Sequence variants of a minibinder against SKIP34

The target is Protein SKIP34 from Pentapetalae, or possibly one domain of it: MCYGHNQSLSSRSSLRRRSHDGEDDSVVDDLRDRLAETEARLRRARAREAELSRRLEHMKRFVSVMEIIETFLERRFQEQKDRIARLFSPVSTK

The starting design is a 94-residue minibinder: MSWKERAIEMLRRLRRLMEESAEEAAEYAREVAREFRRFAEENPELAEVILRFVGALEQYILMYELGDDPEDFEDEGRLLIMAIDAGIEYIKSL

Predicted structure:
Amino acid sequence: MCYGHNQSLSSRSSLRRRSHDGEDDSVVDDLRDRLAETEARLRRARAREAELSRRLEHMKRFVSVMEIIETFLERRFQEQKDRIARLFSPVSTK
Amino acid sequence: MSWKERAIEMLRRLRRLMEESAEEAAEYAREVAREFRRFAEENPELAEVILRFVGALEQYILMYELGDDPEDFEDEGRLLIMAIDAGIEYIKSL
Repeated sequence: MCYGHNQSLSSRSSLRRRSHDGEDDSVVDDLRDRLAETEARLRRARAREAELSRRLEHMKRFVSVMEIIETFLERRFQEQKDRIARLFSPVSTK
Repeated sequence: MSWKERAIEMLRRLRRLMEESAEEAAEYAREVAREFRRFAEENPELAEVILRFVGALEQYILMYELGDDPEDFEDEGRLLIMAIDAGIEYIKSL
């Protein structure tokens, strides 16, 4: 019976277990845990990158539309200024 | 309700009013401009984009109030609807 009420598996490192098998299993488990953590971080980073890329595409589309509107409104404002200027032309034959 | 949900709701209502009554749309657009300025204050990273929309909206309102012929605003209204639609998609991406 290996465990009884042993509350910490780390306390077994003081036992003279067959260290070669036990340490190899522990090393492999540590590497698997670190690999899983790294993969999780990579997945989160890729998900964040995809999210930011999608936001950027939507922002670019919105800005492109805004540039069209701003250009159109500026032209329309200039047309009104020209109309007013023609009404007050000092060379009018009237 | 989050500012995003409120913004989308206001944009959808504005879009609908522009199809129904230019007068009611212009009146509601003043409220949209006021609320969106508040959203910009609360979200500094988005302020430039939000305030570009507010500026175009305020210019549209001014042209409506000073325009001689309501039919001259059809192109401006169509462009503003495009901005509203793109803006909703951008906010959803956030």

The site is a helical stretch of the target, where Met59, Phe62, Ile69, Phe72 and Leu73 form a hydrophobic strip bordered by Arg55, His58, Glu70 and Arg76. The binder lays its third and fourth helices along this strip. All structures and effects on binding are computed estimates, not measured results. Each candidate adds mutations to the template, meaning the best design so far.

The predicted consequence of Q59L/D68E/L94Q for complex formation is a loss. Binder Leu59 still rests on target Leu73, and binder Glu68 gains a salt bridge to target Arg76, while binder residue 94 loses its backbone hydrogen bond to target Arg55. These mixed changes do not clearly explain the result.

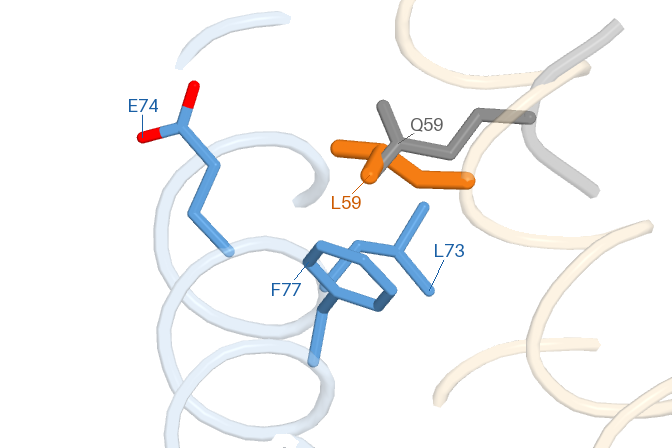
Q59L near target Leu73, Glu74 and Phe77, with the old side chain gray, the new one orange and target residues blue. Throughout, dashed lines are the polar contacts of just the one model drawn; a bond that most other predictions lack is treated as absent in the text.

What F53D/E76Y/A86L does is sharply reduce predicted binding, leaving no reliable model of the complex. In the template, binder Phe53 and Ala86 both meet target Phe62, and placing a charged aspartate against that ring is plausibly costly.

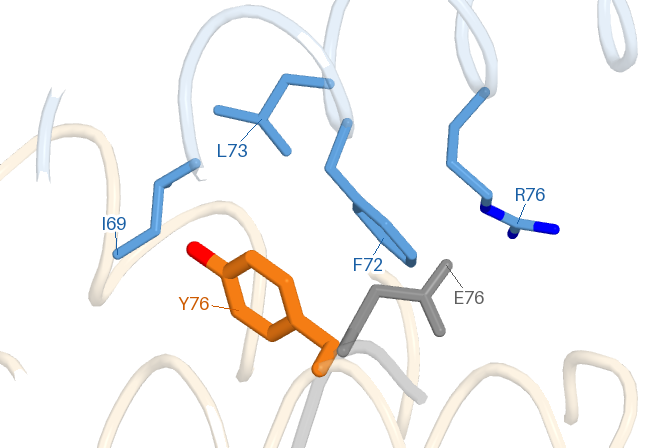
E76Y beside target Ile69, Phe72, Leu73 and Arg76.

When F53Y/E76Q/S93E is introduced, predicted binding is greatly weakened, and the binder's placement is uncertain. The mutations add a hydroxyl to the ring facing target Phe62, neutralize a partner of target Arg76 and add charge near target Arg55. Their effects cannot be separated.

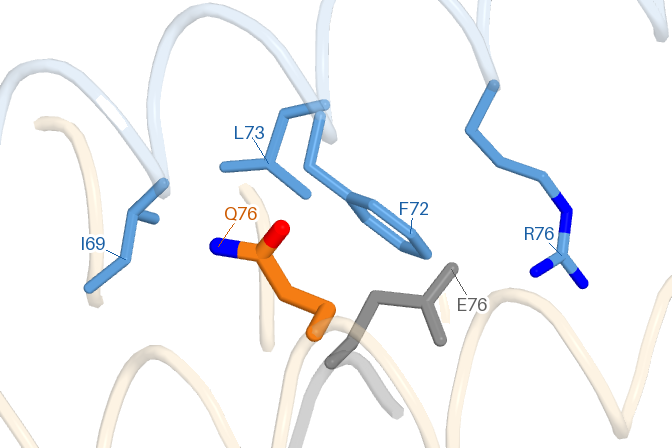
E76Q overlaid on the template's pose, with target Ile69, Phe72, Leu73 and Arg76.

For M63F/L79N/E89L, predicted affinity is far down, and no dependable pose emerges. Binder Leu79 originally lies against target Ile69 and Phe72, a greasy surface that probably suits a polar asparagine poorly.

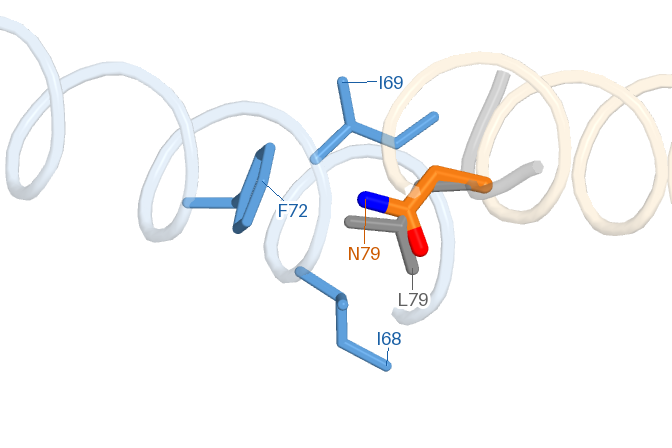
L79N beside target Ile68, Ile69 and Phe72.

As a result of F53D/E76L/Y90K, much predicted affinity is lost, and the new contacts cannot be assigned. Charged side chains replace the binder rings that cover target His58, Met59 and Phe62, which may mask whatever binder Leu76 contributes.

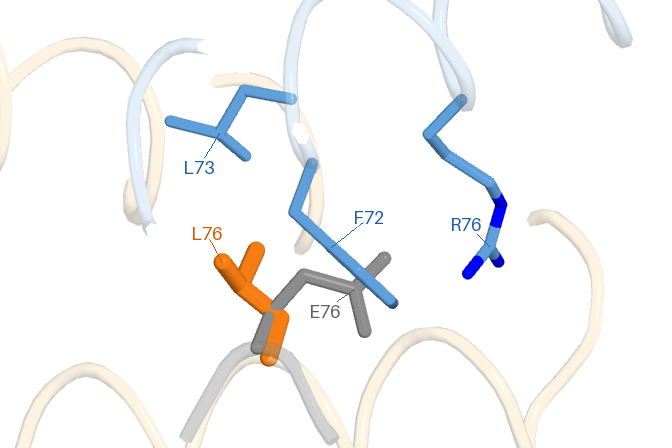
E76L overlaid on the template's pose, with target Phe72, Leu73 and Arg76.

With D72Q/M82L/E89Y, modelled target engagement is reduced. In the template, binder Asp72 has a backbone hydrogen bond with target Arg76, while the other two positions only graze the target. Without a trustworthy pose, the cause remains open.

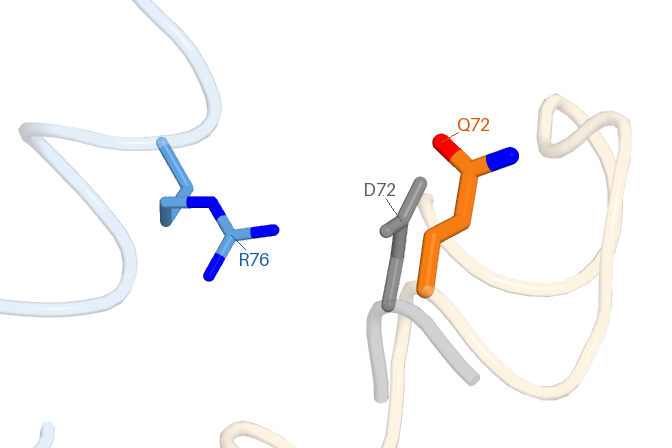
D72Q beside target Arg76.

The predicted consequence of R52G/E76L/L94Q for complex formation is a large gain, and this candidate becomes the template. Binder Leu76 lies against target Ile69 and Phe72, while binder Asp68 takes over the salt bridge to target Arg76 and binder Asp72 pairs with target Arg75. Replacing a carboxylate on the hydrophobic strip plausibly outweighs the lost salt bridge to target Glu70 and hydrogen bond to target Arg55, although no mutation is tested alone.

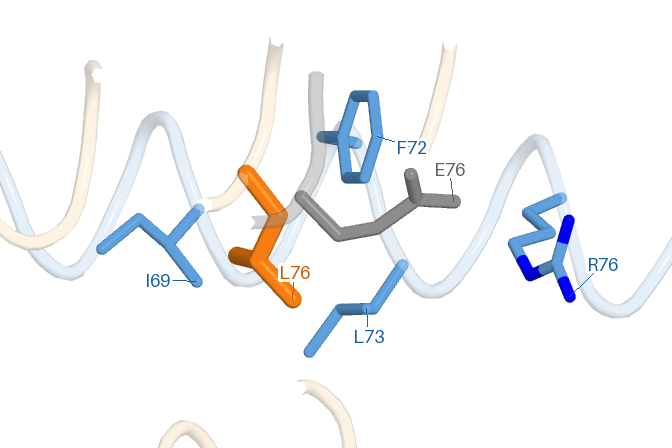
E76L beside target Ile69, Phe72, Leu73 and Arg76.

What D68L/L79A/Y90A does is leave predicted binding about where it was. Binder residue 68 loses its salt bridge, binder Ala79 retains only target Ile69, and binder Ala90 still meets target His58 and Met59. Neither that bridge nor the two larger side chains appear essential.

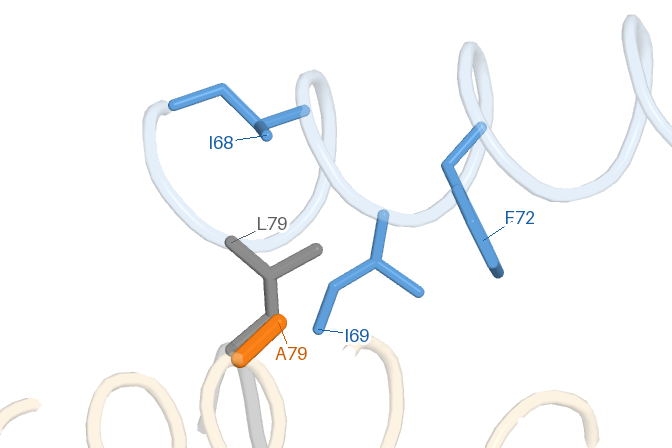
L79A beside target Ile68, Ile69 and Phe72.

When F53V/L79F/L80V is introduced, predicted binding is essentially unchanged. Binder Val53 keeps the contact with target Phe62, and binder Phe79 covers target Ile68, Ile69 and Phe72 as leucine does. Both positions seem to accept nonpolar groups of different sizes.

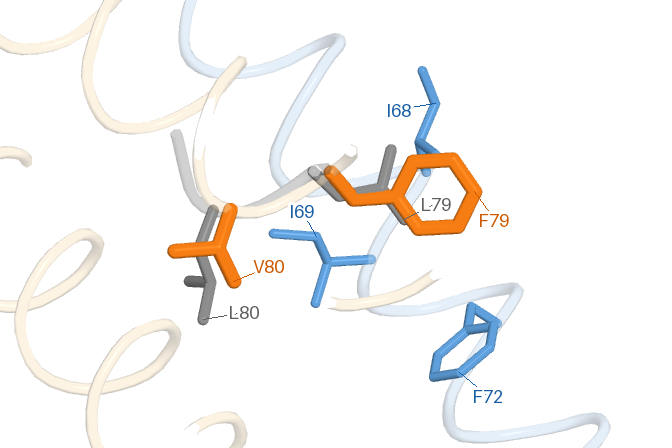
L79F and L80V beside target Ile68, Ile69 and Phe72.

For M63W/L76V/M82F, predicted affinity falls steeply, and the binder cannot be placed reliably. Valine may be too short to reach target Ile69 and Phe72 as leucine does, or the new rings may crowd target Arg76 and Val65, which the methionines contact.

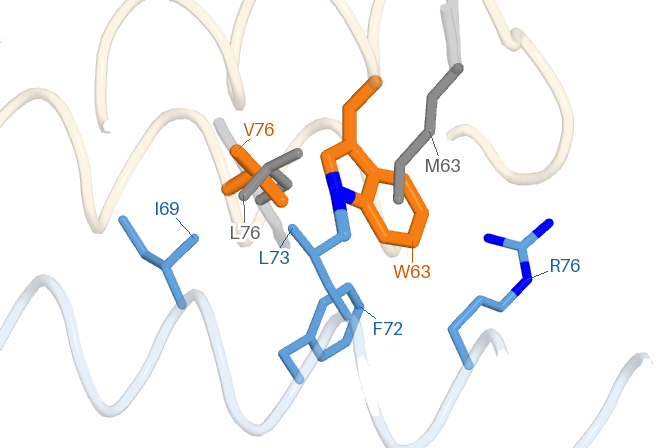
M63W and L76V beside target Ile69, Phe72, Leu73 and Arg76.

As a result of V49L/G52R/S93D, predicted affinity is gained, and all three mutations pass into the template. Binder Arg52 restores the salt bridge to target Glu70, and binder Leu49 trades target Met59 for Val63 while keeping Phe62. Binder Asp93 hydrogen bonds to target His58 in place of Arg55, though it sits near the like charge of target Glu51. The restored bridge is a plausible contributor.

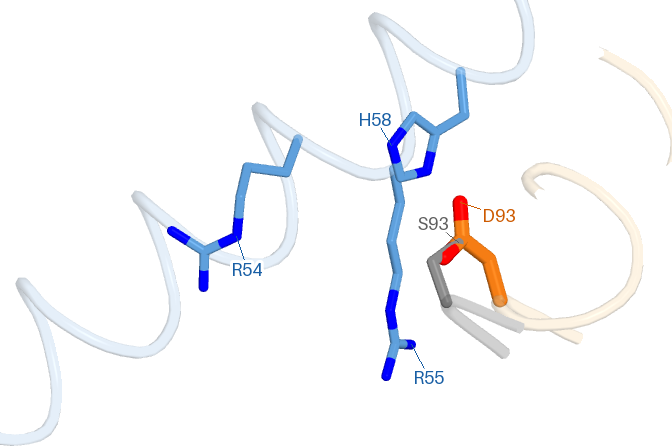
S93D beside target Arg54, Arg55 and His58.

With L49F/D69Y/A83Y, modelled target engagement is greatly reduced. Binder Tyr83 presses on target Phe62, Val65, Met66 and Ile69, which alanine only skims, while binder Phe49 largely loses contact. The added contacts do not explain the loss, though a bulky ring at this central position might disturb the fit between helices.

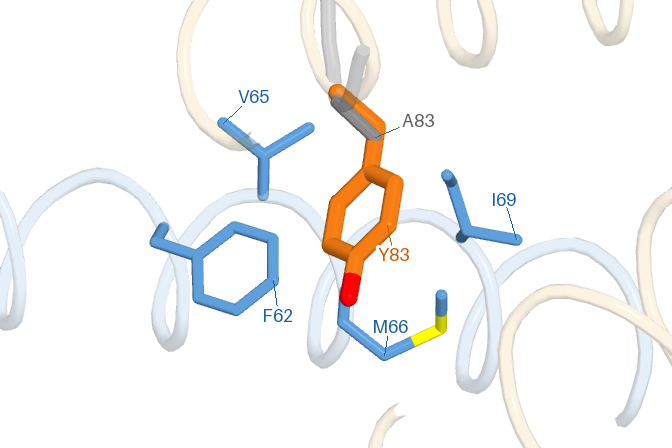
A83Y beside target Phe62, Val65, Met66 and Ile69.

The expected consequence of F53Y/D69W/L79S for complex formation is a loss. Binder Tyr53 keeps its neighbors and binder Trp69 reaches target Arg76, but binder Ser79 gives up target Ile68 and Phe72. Since alanine sheds the same contacts in an earlier, neutral candidate, added polarity is a likelier cause than size.

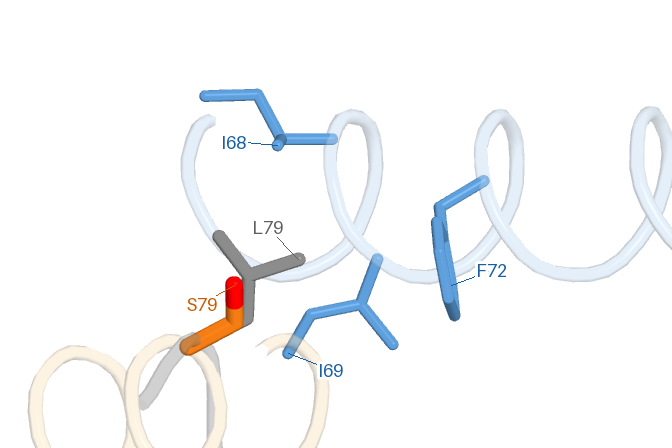
L79S beside target Ile68, Ile69 and Phe72.

What D72E/Y90F/D93S does is leave computed binding much the same. Binder Glu72 adds a salt bridge to target Arg75 but approaches target Glu79, so attraction and repulsion may cancel. Binder Phe90 meets target His58 and Met59, and binder Ser93 recovers the backbone hydrogen bond with target Arg55.

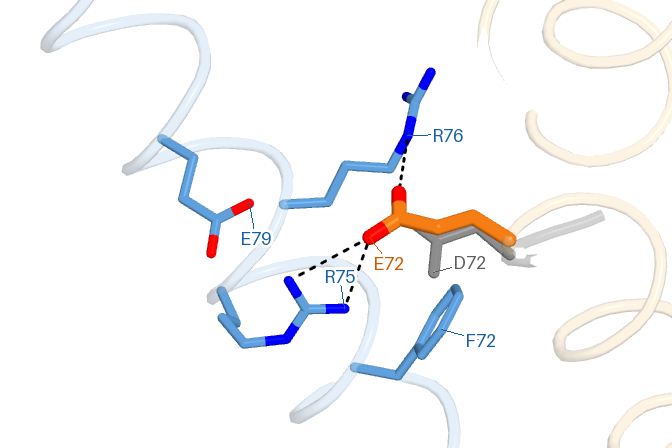
D72E beside target Phe72, Arg75, Arg76 and Glu79.

When A56L/M82A/Y90A is introduced, predicted binding hardly moves. Binder Leu56 settles onto target Met66 and Ile69, whereas binder Ala82 withdraws from target Val65, perhaps an even trade. Binder Ala90 still touches target Met59.

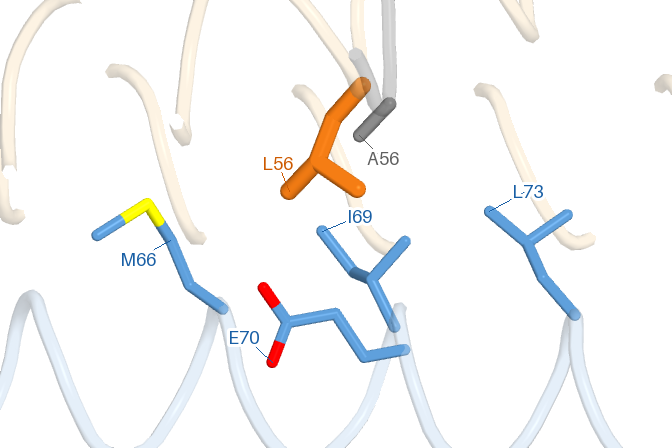
A56L beside target Met66, Ile69, Glu70 and Leu73.

For L49R/F53M/L79P, predicted affinity is flat. Binder Arg49 shifts to target Met59, binder Met53 retains target Phe62, and binder Pro79 retains only target Ile69. Proline usually strains a helix, and the contacts do not explain why it is tolerated here.

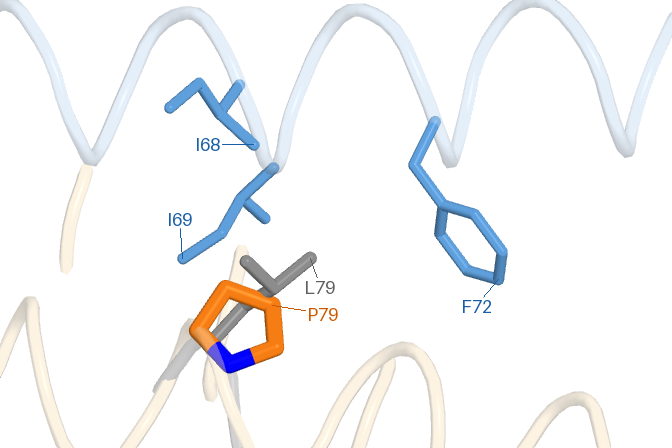
L79P beside target Ile68, Ile69 and Phe72.

As a result of R52V/A56R/Q59D, predicted affinity declines. The salt bridge to target Glu70 disappears, binder Arg56 lies on target Met66 and Ile69, and binder Asp59 faces target Leu73. Both the missing bridge and the charges on the hydrophobic strip could contribute.

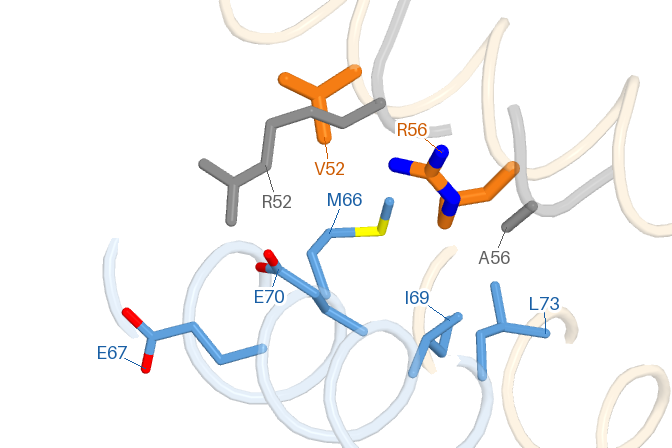
A56R and R52V beside target Met66, Glu67, Ile69, Glu70 and Leu73.

With L76F/L80M/A86H, modelled target engagement is comparable to the template's. Binder Phe76 extends from target Phe72 to Ile69 and Leu73, binder His86 adds target Val65, and binder Met80 remains marginal. The wider coverage brings no evident benefit.

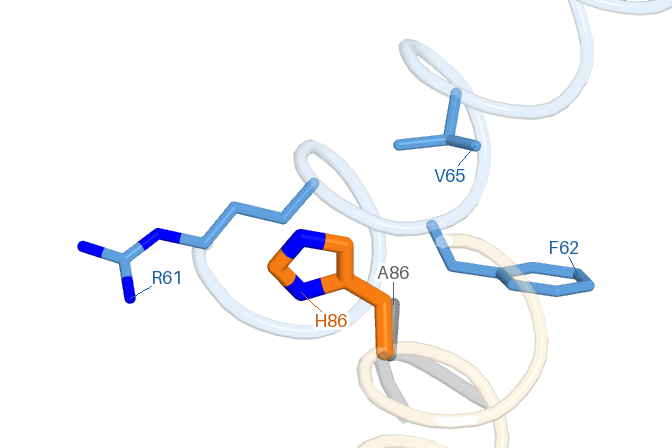
A86H beside target Arg61, Phe62 and Val65.

The predicted consequence of R52K/D68A/D93N for complex formation is a loss. Binder Lys52 keeps the bridge to target Glu70, and binder Asn93 the hydrogen bond to target His58. Binder Ala68 loses the bridge to target Arg76, but so does leucine in an earlier, neutral candidate, so the contacts offer no clear explanation.

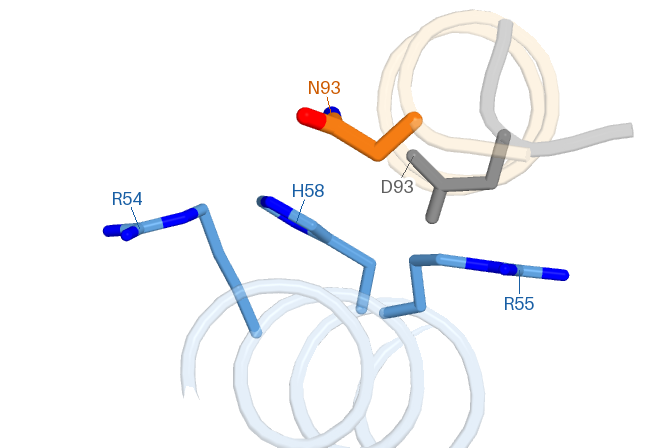
D93N beside target Arg54, Arg55 and His58.

The best design overall is the template produced by V49L/G52R/S93D. It differs from the start by V49L/E76L/S93D/L94Q, has a confidently modelled interface and is predicted to bind far better. Its sequence is: MSWKERAIEMLRRLRRLMEESAEEAAEYAREVAREFRRFAEENPELAELILRFVGALEQYILMYELGDDPEDFEDLGRLLIMAIDAGIEYIKDQ

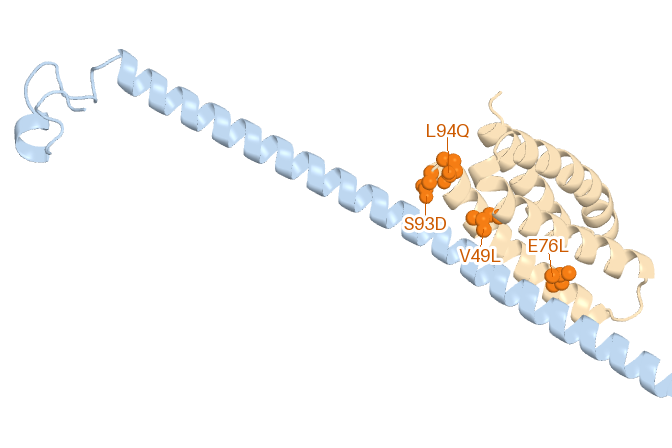
The final complex, with the target pale blue, the binder pale orange and side chains that differ from the start as orange spheres.

The predictions favor a binder that covers the target's hydrophobic strip with nonpolar side chains. Binder position 76, facing target Phe72, suits leucine or phenylalanine. Binder position 53, on target Phe62, accepts phenylalanine, valine or methionine, and binder position 79, on target Ile69, accepts nonpolar residues both small and large. Binder Leu49 extends this surface but appears replaceable, as does binder Tyr90. Charge is favored along the edges, with binder Arg52 opposite target Glu70 and an acidic binder residue 72 near target Arg76. Aspartate or serine at binder position 93 supplies a hydrogen bond to target His58 or Arg55.

The predictions disfavor candidates with polar groups at binder positions 53 and 79, charges at 56 and 59, or aromatic rings at 63 and 83. Because every candidate combines several mutations, these preferences remain inferences from the series as a whole.